# Minibinder design review: pyridoxamine 5'-phosphate oxidase N-terminal domain

The target was a pyridoxamine 5'-phosphate oxidase N-terminal domain-containing protein from Chloroflexota.

Target sequence: MYRIDEALQEFVESGVAVIVGTADAAGRPHVRLGWGPRVHPSRTRVSFFLEAERAPVPLGDIAATGQVAVTCSDPITYRSVQLKGRGHAVPEITAEDEAWVARHRAAFIAAVAIVGDPPHAARNRWIEGALVRVDFDVERAFNQTPGPGAGGPL

Starting minibinder sequence: GDDKVYVTIDFDEDDKAEVTVTIESDDEVDVKVTVEDKGDTVDVTVTIKVDGEEVTRPFEVDKALGRMTLIFNLKNLFTDNDSLADVAATPN

Backbone model:
Amino acid sequence: MYRIDEALQEFVESGVAVIVGTADAAGRPHVRLGWGPRVHPSRTRVSFFLEAERAPVPLGDIAATGQVAVTCSDPITYRSVQLKGRGHAVPEITAEDEAWVARHRAAFIAAVAIVGDPPHAARNRWIEGALVRVDFDVERAFNQTPGPGAGGPL
Amino acid sequence: GDDKVYVTIDFDEDDKAEVTVTIESDDEVDVKVTVEDKGDTVDVTVTIKVDGEEVTRPFEVDKALGRMTLIFNLKNLFTDNDSLADVAATPN
């Protein structure tokens, strides 16, 4: 079990790019854009969201293996952290969940605007349709900032 | 342990994948990347050969990401079978 400190929580909940990896029973990873990572009060559990249209494969992986890797990456500095653990889908989305995702989307768009993001990247800024929530218990955390130390434990 | 391979997949306006490979190693390293377009996703297969040893890592990647980088630590490449360890984010 990994405990997320205040500084890491601040980073995870900022306008980071969120990359969700899940693995099927054969160990093959499927990679999707994620939204709204949020650290639970225990500091050992994290919620994240997927667009429902793009969720069937990762939800199938989570049901089969539980394996989840959530990589949070600052679009300005490239600082990156990967949180790994076992997760489950949460069937009911609240209005608070939707507001949290909207907050993240706005922060992410603002961060990307600072670096002058090209128009064709606009797809990763849109949330269309319903959301699916996944909660996972954080077992490990890794530095994934490109360069020395990438892949090493936090 | 600083030897790395970086594979960046970047999707242009027509959802065409552009692949960039950066190798940070004193050793002779061969990297082959194949990309198969499946519509909303691509199948990315990275094959890395170091001193006669070879590993292949498959990924299915959603084009909605726009850009992502895979980071392979060569020190652990054939001793760590955690396929999710290689998934990294890059901005925008």

Every structure and binding outcome here was computed rather than measured in an experiment.

## The binder's tail and the loop after strand 5

The first variant combined the binder substitutions Asp12Asn, Arg67Tyr and Ala89Gly. Asp12 had grazed target His120, Arg67 had no consistent partner, and Ala89 had rested on target Ile19 while its backbone hydrogen-bonded to Ser73. Predicted binding was far weaker, leaving the starting design as the incumbent. No reliable pose emerged. Glycine may have cost packing and loosened the tail, but its effect was not isolated.

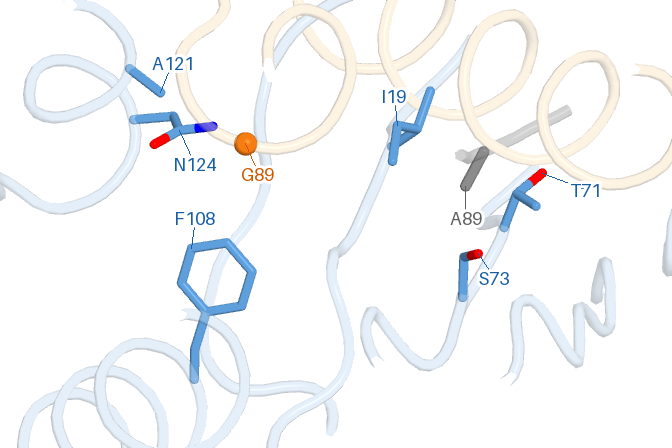
Ala89Gly overlaid on the earlier pose, with the old side chain gray, the new residue orange and target residues, including Ile19 and Ser73, blue. The close-ups each come from a single predicted structure, whose polar contacts are dashed; the text follows the consensus of the predictions, so the two can differ.

Asp40Trp, Lys63Gln and Pro91Val came next. Asp40 and Lys63 had only brushed target Arg54 and Arg123, respectively, while Pro91 lay against target Pro75 and Tyr78. The score was essentially unchanged, and the incumbent stayed. Trp40 packed against target Arg32 and Arg54, but Val91 made little contact, and salt bridges to target Arg123 and Arg32 disappeared elsewhere. Gains and losses may have cancelled.

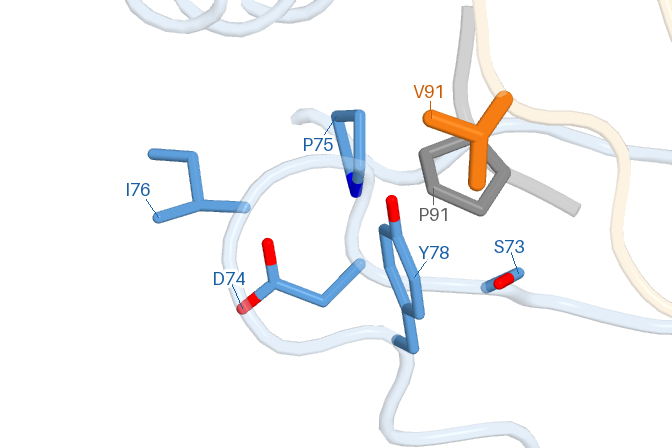
Pro91Val beside target Pro75 and Tyr78.

Lys63Glu alone reversed the charge of the loop residue that skimmed target Arg123. It was computed to be highly unfavorable, and the binder could not be placed with confidence. Lysine's marginal contact did not explain this. Since glutamine had been tolerated in the preceding combination, the added negative charge may have mattered more than the missing lysine.

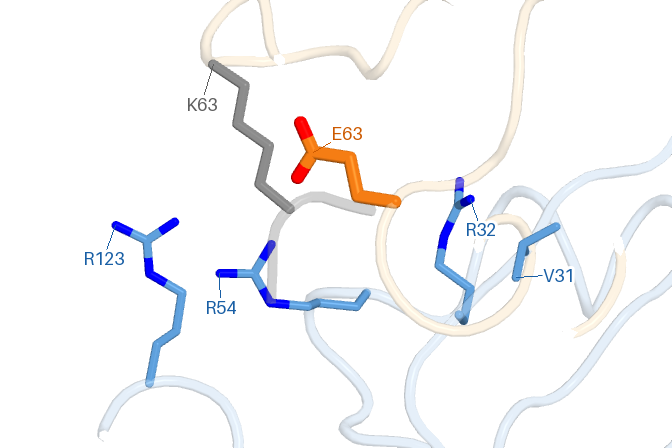
Lys63Glu overlaid on the earlier pose, near target Arg32, Arg54 and Arg123.

Another variant joined Glu13Met, Phe59Tyr and Leu65Lys. Glu13 had touched target His120, Phe59 had touched target Pro29, and Leu65 had nestled among target Ile19, Val31, Arg32 and Leu33. The modelled interface deteriorated sharply. Met13 and Tyr59 kept their partners, whereas Lys65 gave up the packing and made only a backbone hydrogen bond to target Arg125. Putting a charge on this largely hydrophobic patch was the likeliest cause, though it was not tested alone.

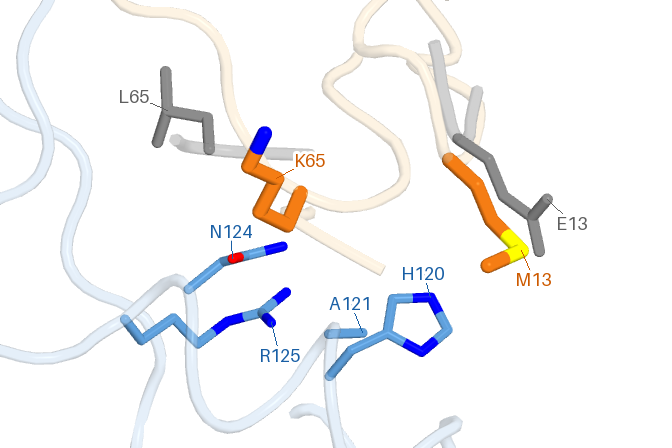
Leu65Lys and Glu13Met with target His120, Asn124 and Arg125, the old binder overlaid on the new pose.

## Strand 1 and the pocket around binder position 84

In strand 1, Lys4Asp replaced a side chain that lay against target Ala150. The variant was inferior by the score. Asp4 scarcely reached target Gly147 and Ala150, and binder Ile71 also lost contact with that alanine. Lysine's long aliphatic stem probably supplied packing that the short aspartate could not.

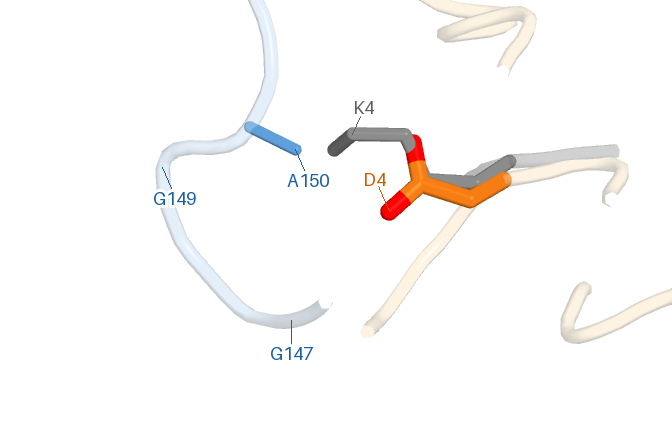
Lys4Asp near target Gly147, Gly149 and Ala150.

Leu84Phe enlarged a loop residue seated among target Gly21, Thr22, Ala23, Pro29, Gln67, Val68 and Ala69. The substitution was expected to reduce affinity. The ring retained much of this packing and reached target Lys84, but lost Gly21 and Val68, suggesting that a flat aromatic group fitted the pocket less well than branched leucine.

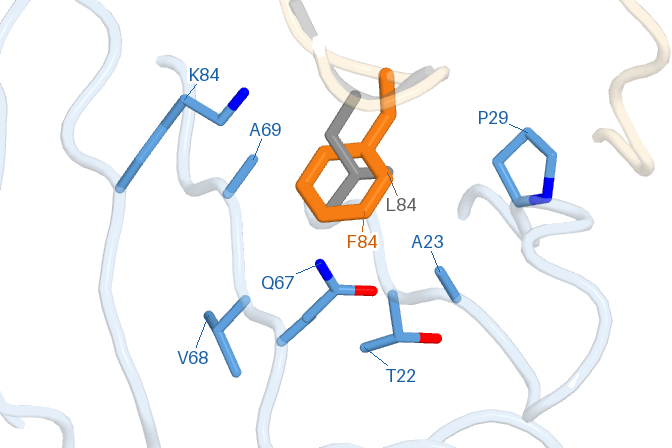
Leu84Phe among target Thr22, Pro29, Gln67, Val68 and Lys84.

## Strand 5 and the target's arginines

Asp40Glu, Glu60Tyr and Asp82Glu were made together. Asp40 had been at the fringe of target Arg54, and Asp82 had formed a salt bridge with target Lys84. Glu60, in strand 5, had paired its backbone with target Pro29 and Val31, leaned on His30 and formed a salt bridge with Arg32. Predicted binding became much weaker, with no dependable pose. Removing the charge at position 60 was a plausible cause, although either lengthened acid could have contributed.

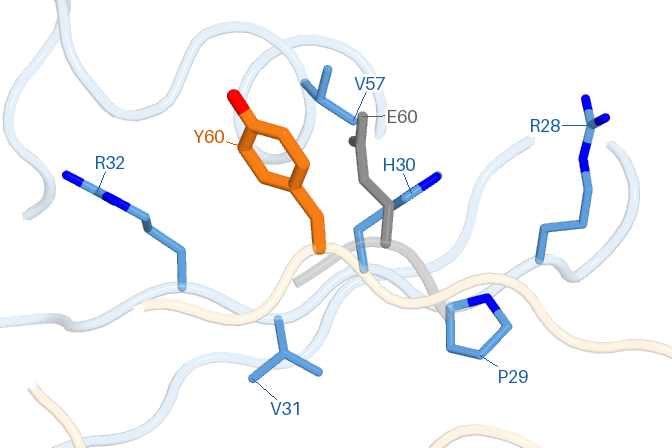
Glu60Tyr beside target Pro29, His30, Val31 and Arg32.

Glu60Phe changed the same glutamate, alongside Pro91Tyr and Asn92Arg. Pro91 had contacted target Pro75 and Tyr78, and Asn92 target Val112 and Asp117. This combination was far inferior by the score. Tyr91 packed broadly, including against target Phe108 and Val112, and Arg92 hydrogen-bonded to target Tyr78. Phe60 preserved the backbone pairing but lost the salt bridge to target Arg32. The new tail contacts apparently could not offset that loss and others, such as binder Tyr6's packing against target Pro146.

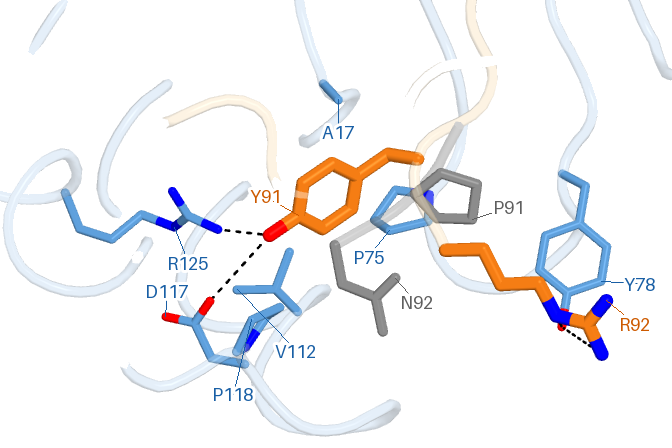
Pro91Tyr and Asn92Arg with target Pro75, Tyr78, Val112 and Asp117.

Asp62Tyr altered another strand 5 acid, which had formed salt bridges with target Arg32 and Arg54 and paired with the Val31 backbone. The modelled interface deteriorated greatly. Tyrosine still lay against both arginines and hydrogen-bonded to Arg54, but the salt bridges and backbone pairing were gone. This basic patch appeared to need a carboxylate.

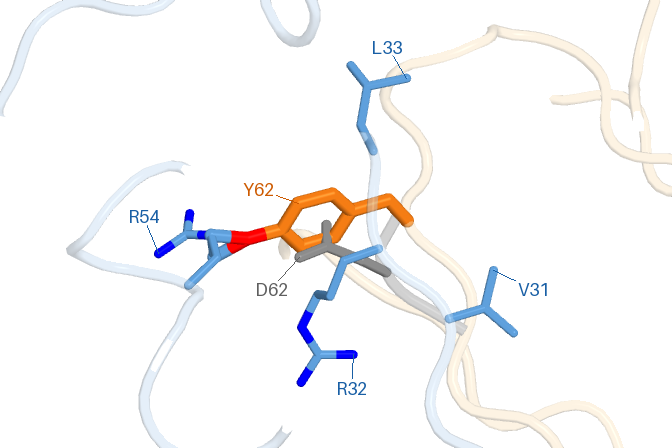
Asp62Tyr with target Val31, Arg32, Leu33 and Arg54.

Asp62Glu lengthened that same acid, accompanied by Ala85Pro and Ala88Ser. Ala85 had made a backbone hydrogen bond to target Gln144, while Ala88 had only grazed target Thr71 and Gln144. Predicted binding was stronger, and all three substitutions entered the new incumbent. Glu62 kept the pairing with target Val31 and the Arg54 salt bridge, lost the Arg32 bridge, and gained a hydrogen bond to the Leu33 backbone. Pro85 packed against target Pro29 and bonded through its backbone to Gln82, while Ser88 met target Pro146. Longer reach, a stiffer loop and added packing could each have helped.

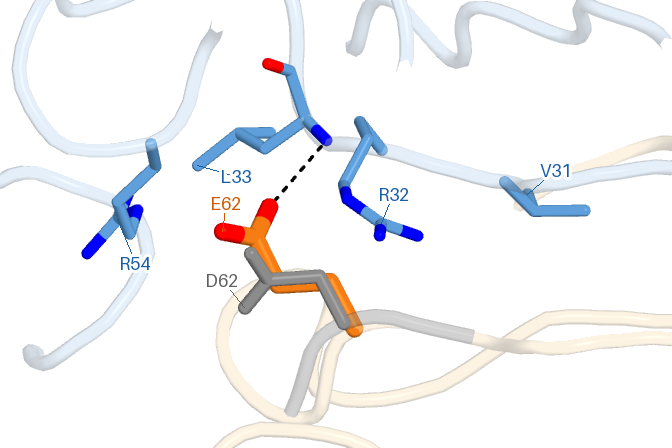
Asp62Glu with target Val31, Arg32, Leu33 and Arg54.

## The binder's long C-terminal loop

On this new background, Thr90Val exchanged a hydroxyl for a methyl group in a residue resting on target Tyr78. The change was computed to be neutral and was not retained. Valine made the same contact, suggesting that the hydroxyl contributed little.

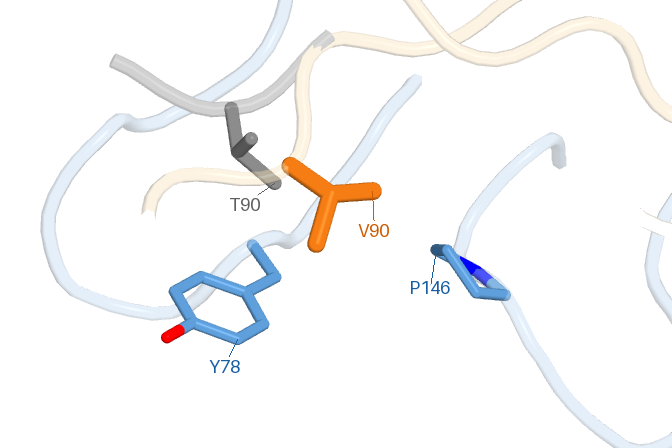
Thr90Val near target Tyr78 and Pro146.

Pro58Leu, Ile71Met and Leu84Glu followed. Pro58 had skimmed target Pro29, Ile71 had touched target Gln144 and Ala150, and Leu84 had occupied its pocket, now lined by target Thr22, Gln67, Val68, Ala69 and Lys84. The set was expected to reduce affinity substantially. Leu58 reached target Arg28, and Met71 retained only Ala150. Glu84 hydrogen-bonded to the backbone of target Val68 but no longer packed against Thr22, Val68 or Ala69. A carboxylate was probably a poor match for this pocket, though the other substitutions may have shared responsibility.

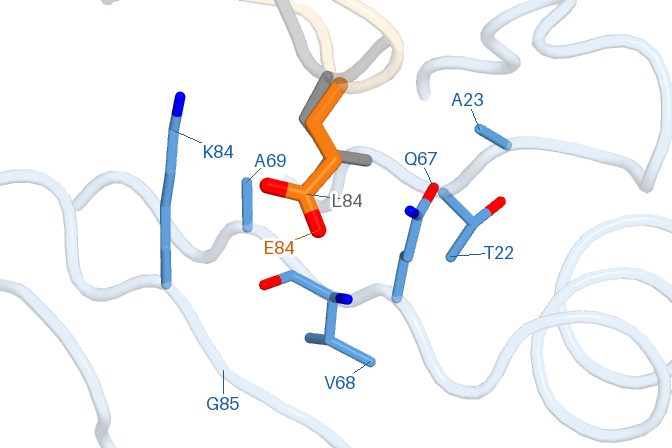
Leu84Glu among target Thr22, Gln67, Val68, Ala69 and Lys84.

Leu84Trp revisited the pocket together with Met68Asp and Ser88Asn, at positions that had packed against target Val31 and Pro146, respectively. The result was much weaker predicted binding. Trp84 lost target Thr22 and Ala69, Asp68 hardly reached target Val31, and binder Asp82 lost its salt bridge to target Lys84. Asn88 gained hydrogen bonds to target Ser80 and Gln144. Excess bulk at position 84 and lost hydrophobic contact at 68 may have outweighed those bonds.

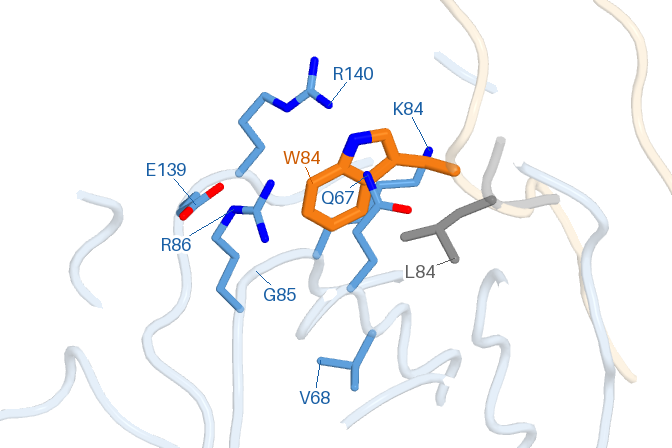
Leu84Trp beside target Gln67, Val68, Lys84 and Gly85.

Asn81Pro changed a loop residue with no persistent target contact. It was computed to be strongly unfavorable. Proline found no partner either, but binder Ile71, Asp82 and Ser83 lost their respective contacts with target Gln144, Lys84 and Gly27. Its restricted backbone probably distorted the loop.

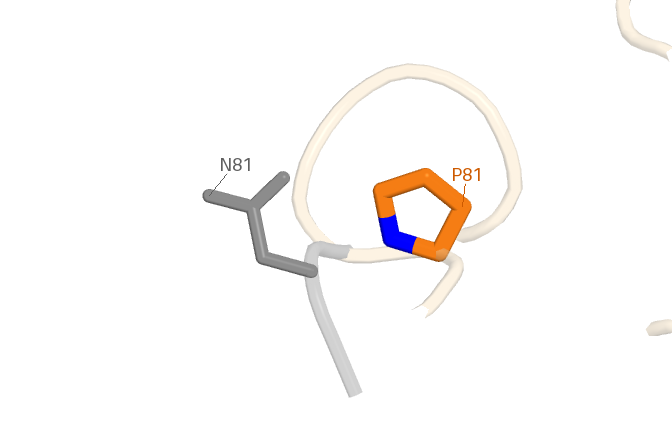
Asn81Pro, with the old binder overlaid on the new pose and no target residue near enough to draw.

The next variant carried Ala64Met, Pro85Lys and Asn92Leu. Ala64 had lightly touched target Leu33, Arg54 and Asn124, Pro85 had engaged target Pro29 and Gln82, and Asn92 had brushed target Val112, Asp117 and Ala121. The modelled interface deteriorated. Met64 packed against target Leu33 and Arg54, Lys85 shifted to target Phe142, Gln144 and Gly151, and Leu92 remained peripheral. Losing proline's constraint may have mattered, but the contacts did not single out a cause.

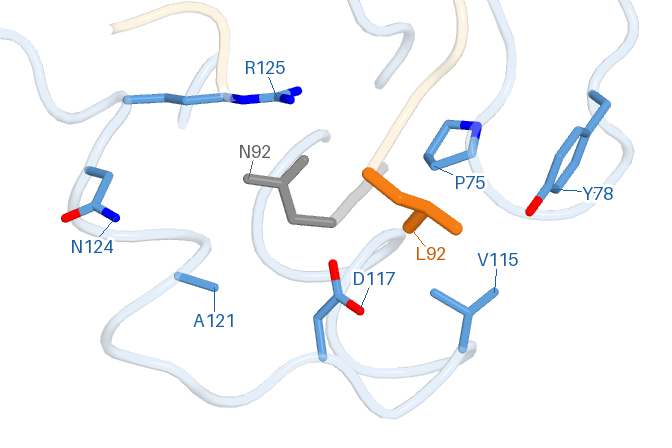
Asn92Leu near target Pro75, Asp117, Ala121 and Arg125.

Tyr6Ile, Ser83Arg and Ala89Leu touched separate sites. Tyr6 had lain on target Pro146 and hydrogen-bonded to the Gly147 backbone, Ser83 had met target Gly27, and Ala89 had engaged target Ile19 and Ser73. By the score, the variant was far inferior. Ile6 and Arg83 had no stable partners, and Leu89 kept only its backbone bond to target Ser73. Each new side chain may have fitted poorly, and their effects could not be separated.

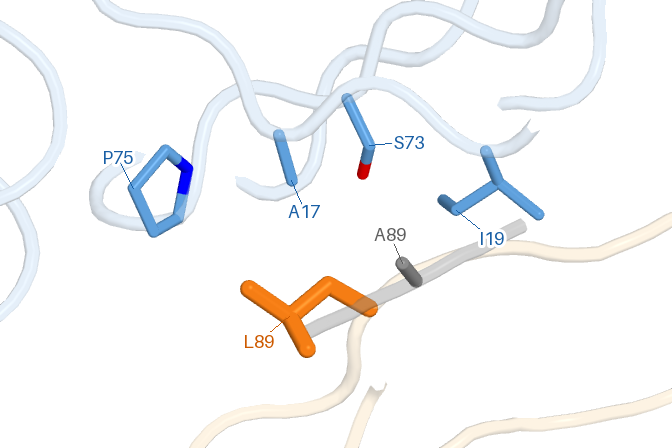
Ala89Leu with target Ala17, Ile19, Ser73 and Pro75.

Ser83Pro alone replaced the serine lying against target Gly27. It was expected to enhance affinity, and the variant became the incumbent. Pro83 kept that contact and added target Ala23, although binder Leu84 and Pro91 stopped packing against target Lys84 and Tyr78, respectively. The ring probably added nonpolar contact while steadying a suitable loop shape.

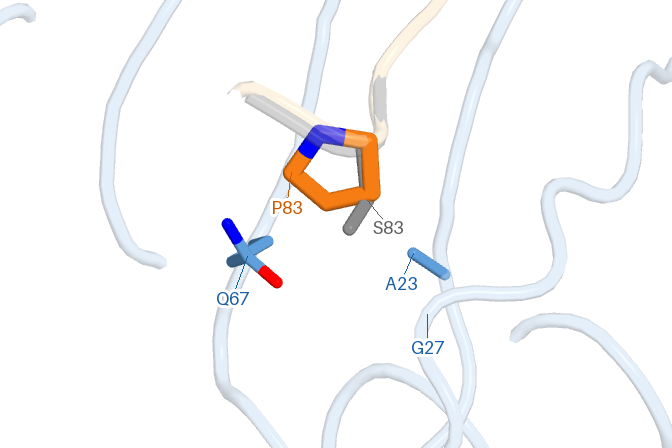
Ser83Pro beside target Ala23, Gly27 and Gln67.

Asn92Ser shortened the terminal side chain, which had only grazed target Val112 and Asp117. Predicted binding was about the same, so the incumbent stood. Ser92 made glancing contact with target Asp117 and Pro118, and binder Pro85 lost its packing against target Pro29. The terminal side chain appeared to contribute little.

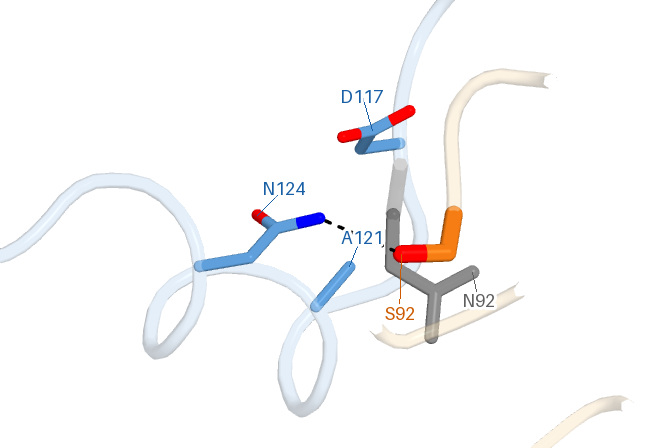
Asn92Ser near target Asp117, Ala121 and Asn124.

## The interface as a whole

The best design carried Asp62Glu, Ser83Pro, Ala85Pro and Ala88Ser. Its predicted binding was far stronger than that of the starting design, and its interface was modelled with confidence.

Final minibinder sequence: GDDKVYVTIDFDEDDKAEVTVTIESDDEVDVKVTVEDKGDTVDVTVTIKVDGEEVTRPFEVEKALGRMTLIFNLKNLFTDNDPLPDVSATPN

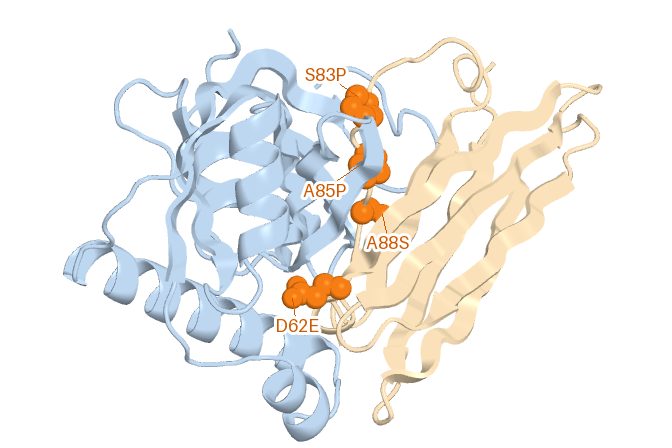
The final complex, with the target pale blue, the binder pale orange and side chains that differ from the start as orange spheres.

The predictions favored a binder strand paired with the backbone of target Pro29 and Val31, with acids at binder positions 60 and 62 facing target Arg32 and Arg54. They also favored leucine at binder position 65, on the patch around target Ile19 and Val31, and at 84, in the pocket by target Thr22 and Ala69. Binder Lys4 and Tyr6 supplied a long side chain and an aromatic ring for the target loop spanning Pro146 to Ala150.

In the binder's C-terminal loop, the preferred arrangement had Asp82 facing target Lys84 and Arg140, prolines at 83 and 85, and small residues at 88 and 89. Of the retained substitutions, only Ser83Pro was tested alone. Binder positions 90 to 92 tolerated modest changes without predicted gain.

The predictions argued against aromatics in place of the strand 5 acids, larger or charged residues at binder position 84, acids at 4 and 63, and proline at 81. Charges at the hydrophobic positions 65 and 68 also looked best avoided, although that evidence, like the evidence for position 60 and for charge at 84, came only from combined substitutions.